# Mutational analysis of a minibinder against a Vibrio Calx-beta domain-containing protein

The target was a Calx-beta domain-containing protein from Vibrio.

Target sequence: IKDDGTGPGPGTPDNDKPELSVTGGGDVNEGTDAVFTVSLSNETEAPVVVNLAPTTDGNYTAEAGDIGEMVVTYVDSNNQTQTLTVDGSGNVTIPAGITDITVTIPTTGDDVYEGDETFGLVVTESNNVTSNGTATGTATIK

Starting binder sequence: SSSSENAAKIAQLRALLPRFEKILAQIEEEYKKDPSPETEAQIANIRKLIANIRQQLERLEAAS

All structures and effects on binding described here were computed rather than measured.

## Phe20Trp

The binder with Phe20Trp, in helix 1, was predicted to bind less avidly than the starting design, which served as the first running best. Tryptophan kept the position aromatic while enlarging the ring system. Neither design could be placed reliably on the target, so no contact explained the decline, and Phe20 was retained.

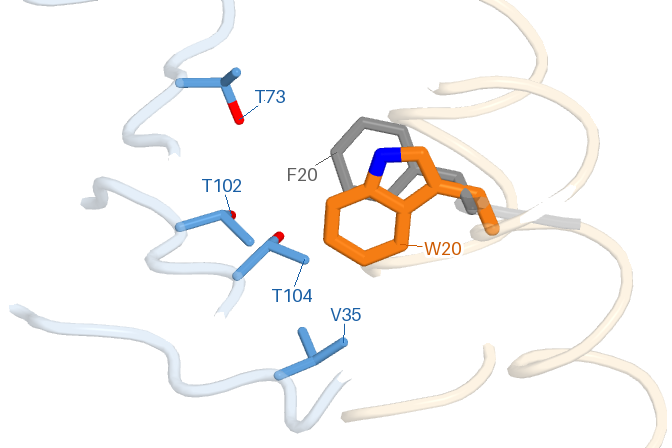
Phe20Trp, with the old side chain in gray, the new one in orange, and target residues Val35, Thr73, Thr102 and Thr104 in blue. These views use one predicted model apiece and draw its polar contacts as dashes; the discussion ignores those that don't recur across predictions.

## Lys9His

With Lys9His, in helix 1, predicted binding remained about level with the running best. Whereas the lysine had no dependable placement, the histidine hydrogen-bonded to the backbone of target Thr81 and rested against Gln82 on the same strand. These contacts brought no clear advantage, and the mutation was not carried forward.

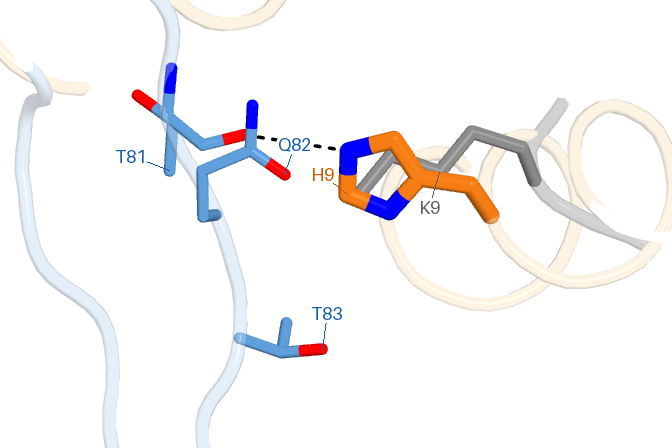
Lys9His with target residues Thr81, Gln82 and Thr83.

## Lys9Thr

The modelled interface of the Lys9Thr variant was likely about as good as that of the running best. The short, neutral threonine made no consistent contact with the target, which suggested that the length and charge of lysine contributed little at this stage. Lys9 stayed.

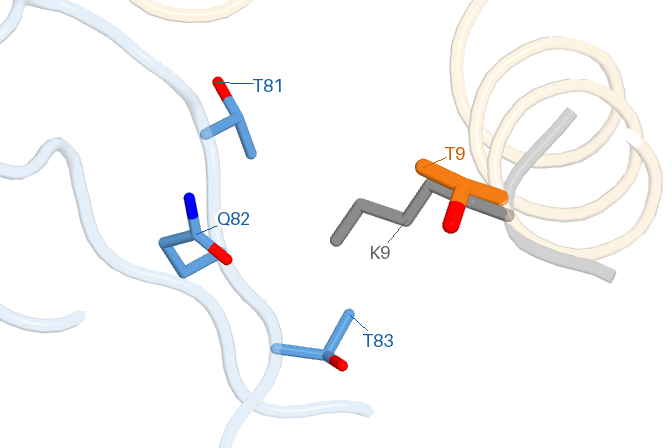
Lys9Thr with target residues Thr81, Gln82 and Thr83.

## Gln42Phe

Gln42Phe, in helix 2, was expected to make the binder neither appreciably tighter nor looser than the running best. The glutamine's contacts were uncertain, but the phenyl ring lay against target Gly24, Gly25, Val35 and Phe36. Glycines leave the backbone accessible to a flat ring, yet covering this patch was apparently insufficient by itself, and the variant was set aside.

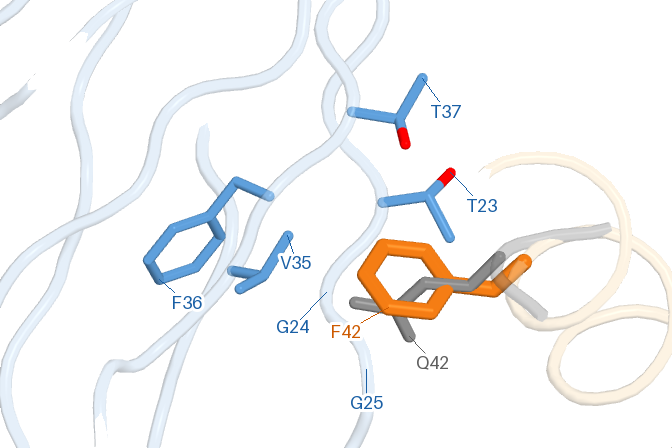
Gln42Phe with target residues Thr23, Gly24, Gly25, Val35, Phe36 and Thr37.

## Gln26Asn

The binder with Gln26Asn, in helix 1, was predicted to bind about as avidly as the running best. The mutation preserved the amide and shortened its reach by one methylene group. The binding mode remained unresolved, and Gln26 was kept.

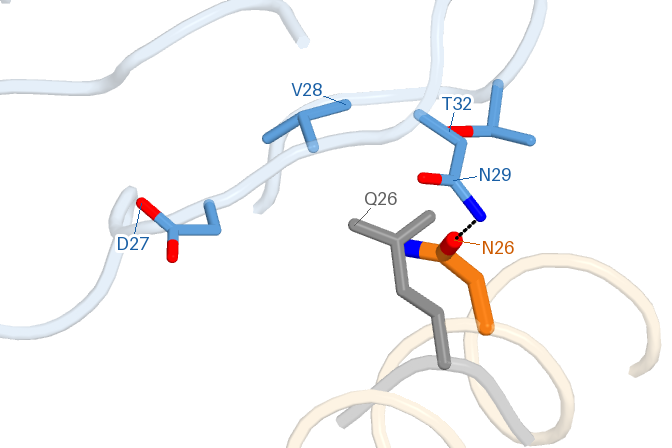
Gln26Asn with target residues Asp27, Val28, Asn29 and Thr32.

## Arg19Leu, Leu49Met and Ile53Leu

When Arg19Leu in helix 1 was combined with Leu49Met and Ile53Leu in helix 2, predicted binding deteriorated relative to the running best. The variant lost a positive charge and had two hydrophobic side chains reshaped. With no trustworthy arrangement of the complex before or after, the decline could not be traced to any one mutation, and the combination was dropped.

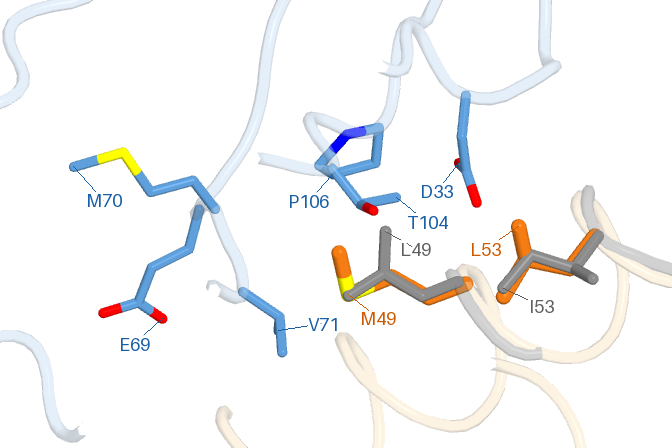
Leu49Met and Ile53Leu, with the old binder superimposed on the new pose, and target residues Asp33, Glu69, Met70, Val71, Thr104 and Pro106.

## Leu16Val, Lys22Arg and Glu30Ala

The computed interface for Leu16Val, Lys22Arg and Glu30Ala together was likely worse than that of the running best. These helix 1 mutations shortened a hydrophobic side chain, exchanged one basic group for another and removed an acid. The binder again lacked a well-defined position, leaving the cause unknown, and none was adopted.

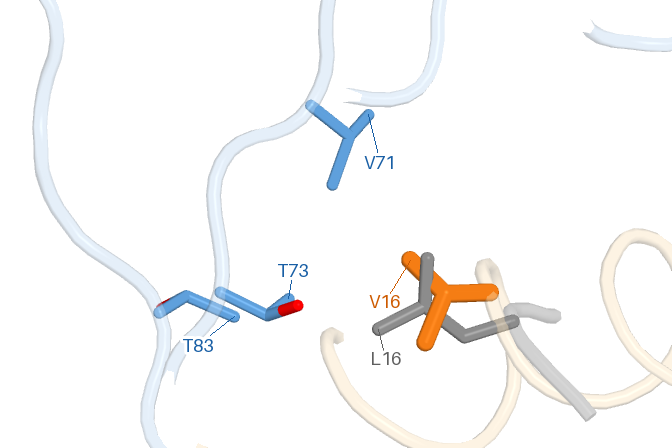
Leu16Val with target residues Val71, Thr73 and Thr83.

## Glu30Asp

Glu30Asp left the binder, by prediction, about as tight as the running best. Aspartate held the same negative charge closer to helix 1. Contacts could not be assigned with confidence to either acid, and the running best was unchanged.

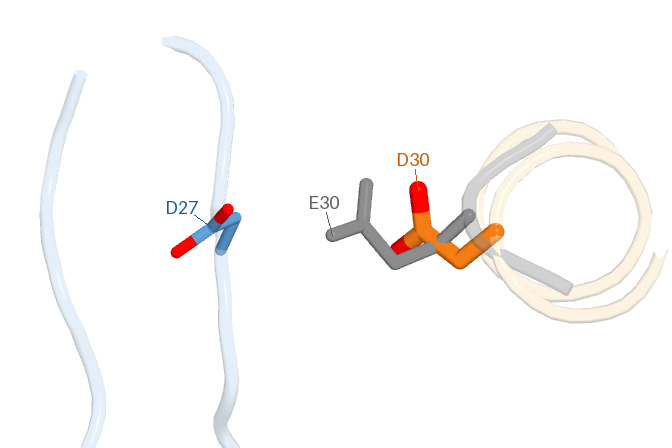
Glu30Asp with target residue Asp27.

## Arg19Tyr

The binder with Arg19Tyr was expected to bind less avidly than the running best. Neither complex was defined well enough to show why. Both variants that replaced this helix 1 arginine with an uncharged residue had fared worse, which hinted at a role for its charge, and Arg19 was retained.

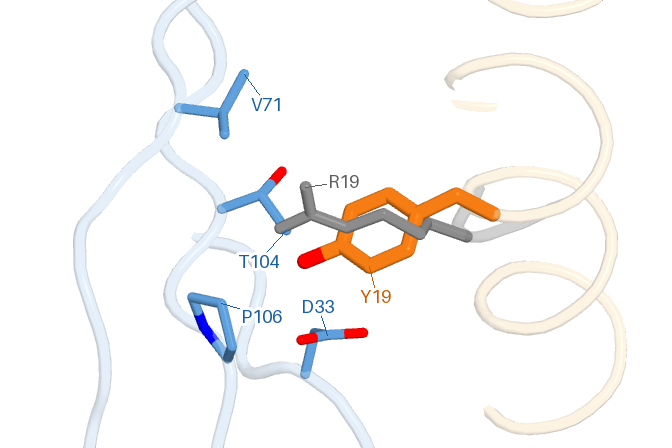
Arg19Tyr with target residues Asp33, Val71, Thr104 and Pro106.

## Gln42His

With Gln42His, predicted binding improved on the running best. In place of the uncertainly positioned glutamine on helix 2, the histidine packed against target Gly24, in a loop, and Val35, in a strand, and hydrogen-bonded to the Val35 backbone.

Phenylalanine had reached the same patch without benefit. A reasonable inference was that the site favored a flat ring that could also pair with backbone polar groups, as imidazole can. This variant became the running best.

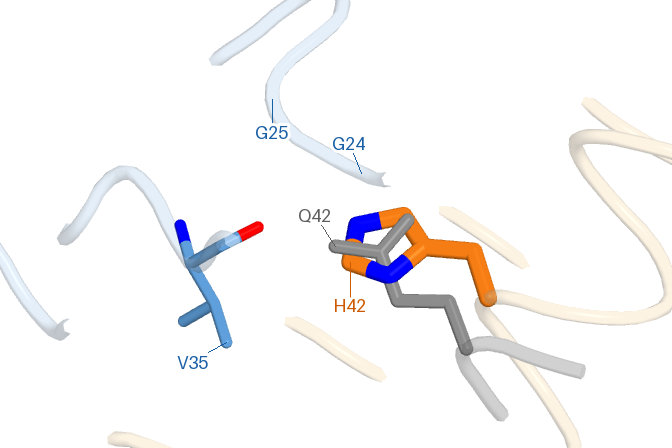
Gln42His with target residues Gly24, Gly25 and Val35.

## Gln56Asp

The modelled interface with Gln56Asp, in helix 2, was likely better than that of the running best. The glutamine had lain against target Gln80 and hydrogen-bonded to the backbone of Thr81. Aspartate preserved both interactions and added a hydrogen bond to the Thr81 side chain.

A short carboxylate can accept hydrogen bonds from both a backbone amide and a threonine hydroxyl, which may have suited this strand. The gain came despite lost packing between binder Phe20, Leu49 and Asn52 and target Thr104, Thr81 and Asn79, respectively. Asp56 was carried forward with His42.

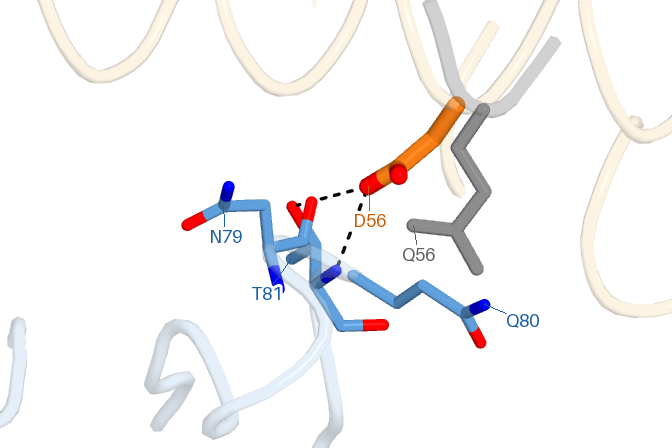
Gln56Asp with target residues Asn79, Gln80 and Thr81.

## His42Asn

His42Asn was predicted to make the binder far looser than the running best. In that design, the histidine rested on target Gly24, with its hydrogen bond now directed to the backbone of Gly25. With asparagine, the binder could no longer be positioned reliably.

Asparagine can mimic some of the hydrogen bonding of histidine but, like the original glutamine, has no ring. The result supported the idea that shape and polarity were needed together, and His42 was kept.

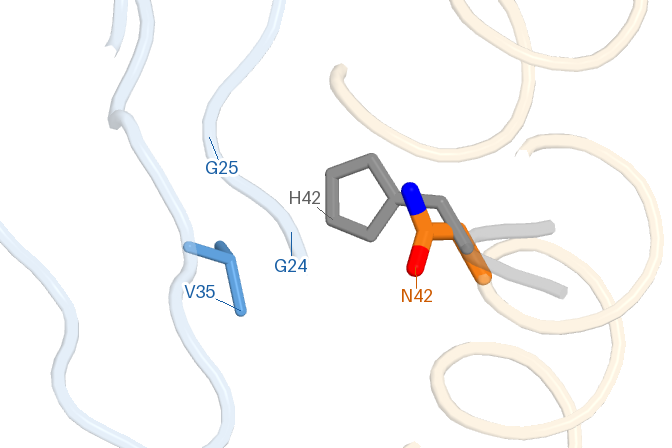
His42Asn with target residues Gly24, Gly25 and Val35.

## Lys9Tyr

The binder with Lys9Tyr was expected to bind far less avidly than the running best. The lysine had only grazed target Gln82, yet the variant had no well-defined binding mode. So marginal a contact did not explain so large a decline. The bulk of tyrosine may have been hard to accommodate, although the smaller histidine and threonine had been tested only in the starting design. Lys9 was retained.

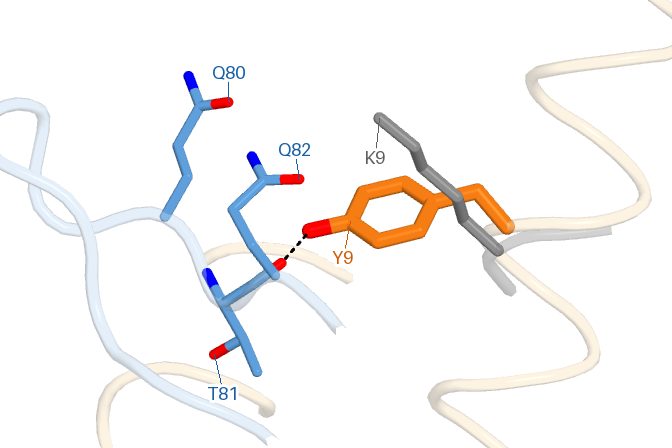
Lys9Tyr with target residues Gln80, Thr81 and Gln82.

## Ala7Gln, Ile27Leu and Ile53Leu

With Ala7Gln and Ile27Leu in helix 1 and Ile53Leu in helix 2, predicted binding improved greatly over the running best. Binder positions 7 and 27 made no persistent target contact before or after. At position 53, isoleucine had only brushed target Thr81, whereas leucine packed against it. Elsewhere, binder Phe20 regained target Thr104, binder Ile23 shifted from target Val28 to Thr32, and binder Lys22 lost its packing against Thr32.

Leucine branches farther from the backbone than isoleucine and generally favors helices more, so better packing or steadier helices could have contributed. However, no mutation was tested alone, and Ile53Leu had also belonged to an unfavorable combination, so the credit could not be divided. All three entered the running best.

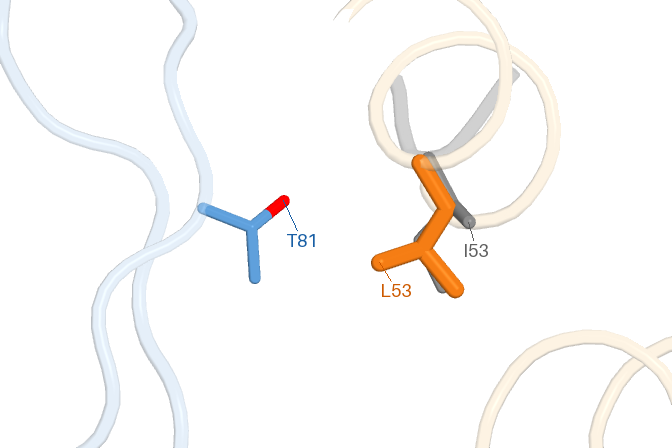
Ile53Leu with target residue Thr81.

## Glu30Gln

The computed interface with Glu30Gln, in helix 1, was likely better than that of the running best. The glutamate had placed its negative charge close to that of target Asp27. Glutamine, similar in size but neutral, instead hydrogen-bonded to the backbone of this strand residue, and binder Lys22 recovered its packing against target Thr32.

The mutation plausibly exchanged a repulsion for a favorable polar contact. This reading was compatible with the earlier lack of effect of Glu30Asp, which had kept the charge. Gln30 was carried forward.

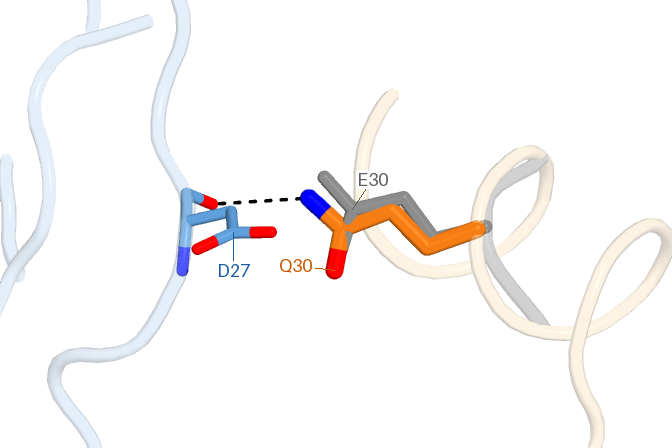
Glu30Gln with target residue Asp27.

## His42Lys

His42Lys was predicted to give a looser binder than the running best. The histidine had packed against target Gly24 and, in this background, hydrogen-bonded to the Val35 backbone. Lysine still reached Gly24 but bonded to the backbone of Gly25.

Other contacts shifted as well. Binder Ile23 gained packing against target Asp33 and Val35, but binder Phe20 lost target Val35, binder Lys22 lost target Thr32, and binder Asn45 lost its hydrogen bond to target Thr37. A flexible chain may have seated the helices less well than a compact polar ring. His42 was retained.

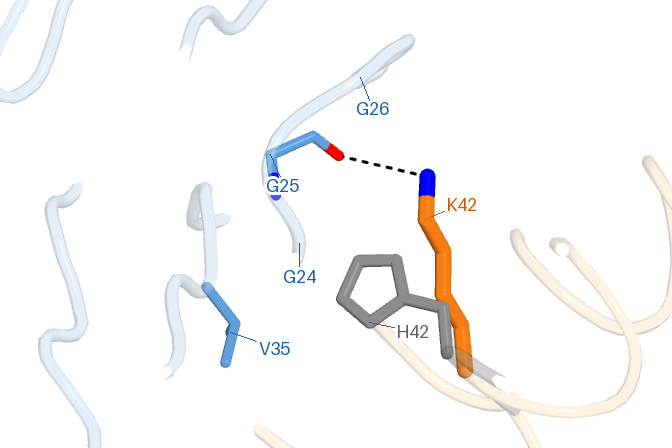
His42Lys with target residues Gly24, Gly25, Gly26 and Val35.

## Ala7Gln, Ile27Leu, Glu30Gln, Gln42His, Ile53Leu and Gln56Asp combined

The best design overall carried these six mutations. It was predicted to bind far better than the starting design, and its interface was modelled with confidence.

Final binder sequence: SSSSENQAKIAQLRALLPRFEKILAQLEEQYKKDPSPETEAHIANIRKLIANLRQDLERLEAAS

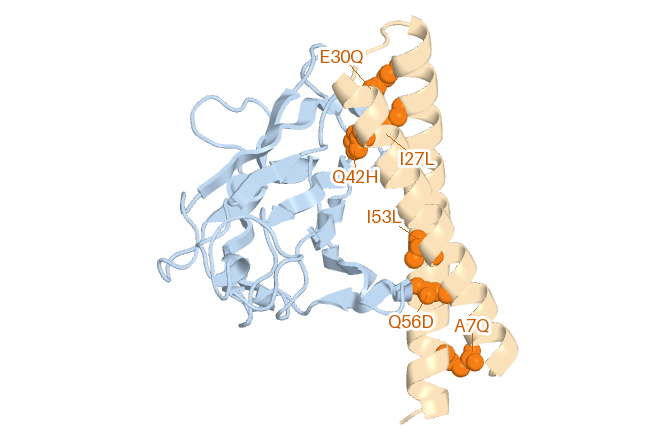
The whole final complex, with the target in pale blue, the binder in pale orange and the side chains that differ from the start as orange spheres.

Taken together, the predictions favored a binder that hydrogen-bonded to the target backbone at several separate sites. The clearest preferences were for a polar ring at position 42, beside target Gly24 and Val35; a short hydrogen-bond acceptor, aspartate, at position 56, facing target Thr81; and a neutral amide at position 30, beside target Asp27.

Hydrophobic side chains covered the target's valines and threonines. Binder Leu13 and Leu53 met target Thr81, Leu16 met Val71, Phe20 met Val35 and Thr104, Ile23 met Val28 and Thr32, and Ile46 met Val35.

Polar side chains completed the modelled interface. On helix 1, Arg19 formed a salt bridge with target Asp33, while hydrogen bonds joined binder Lys9 to target Thr81 and Gln82, Gln12 to Thr83, Lys22 to Gly31, and Gln26 to Asn29 and Thr32. On helix 2, Asn45 and Arg59 hydrogen-bonded to target Thr37 and Gln80, respectively, and Asn52 lay against target Val75. Most of these hydrophobic and polar positions were never varied alone, so their individual importance remained uncertain.

The predictions argued against an acid at binder position 30, tyrosine at 9, tryptophan at 20 and removal of the arginine at 19. At position 42, they favored histidine over every alternative examined, whether an amide, a nonpolar ring or a flexible amine.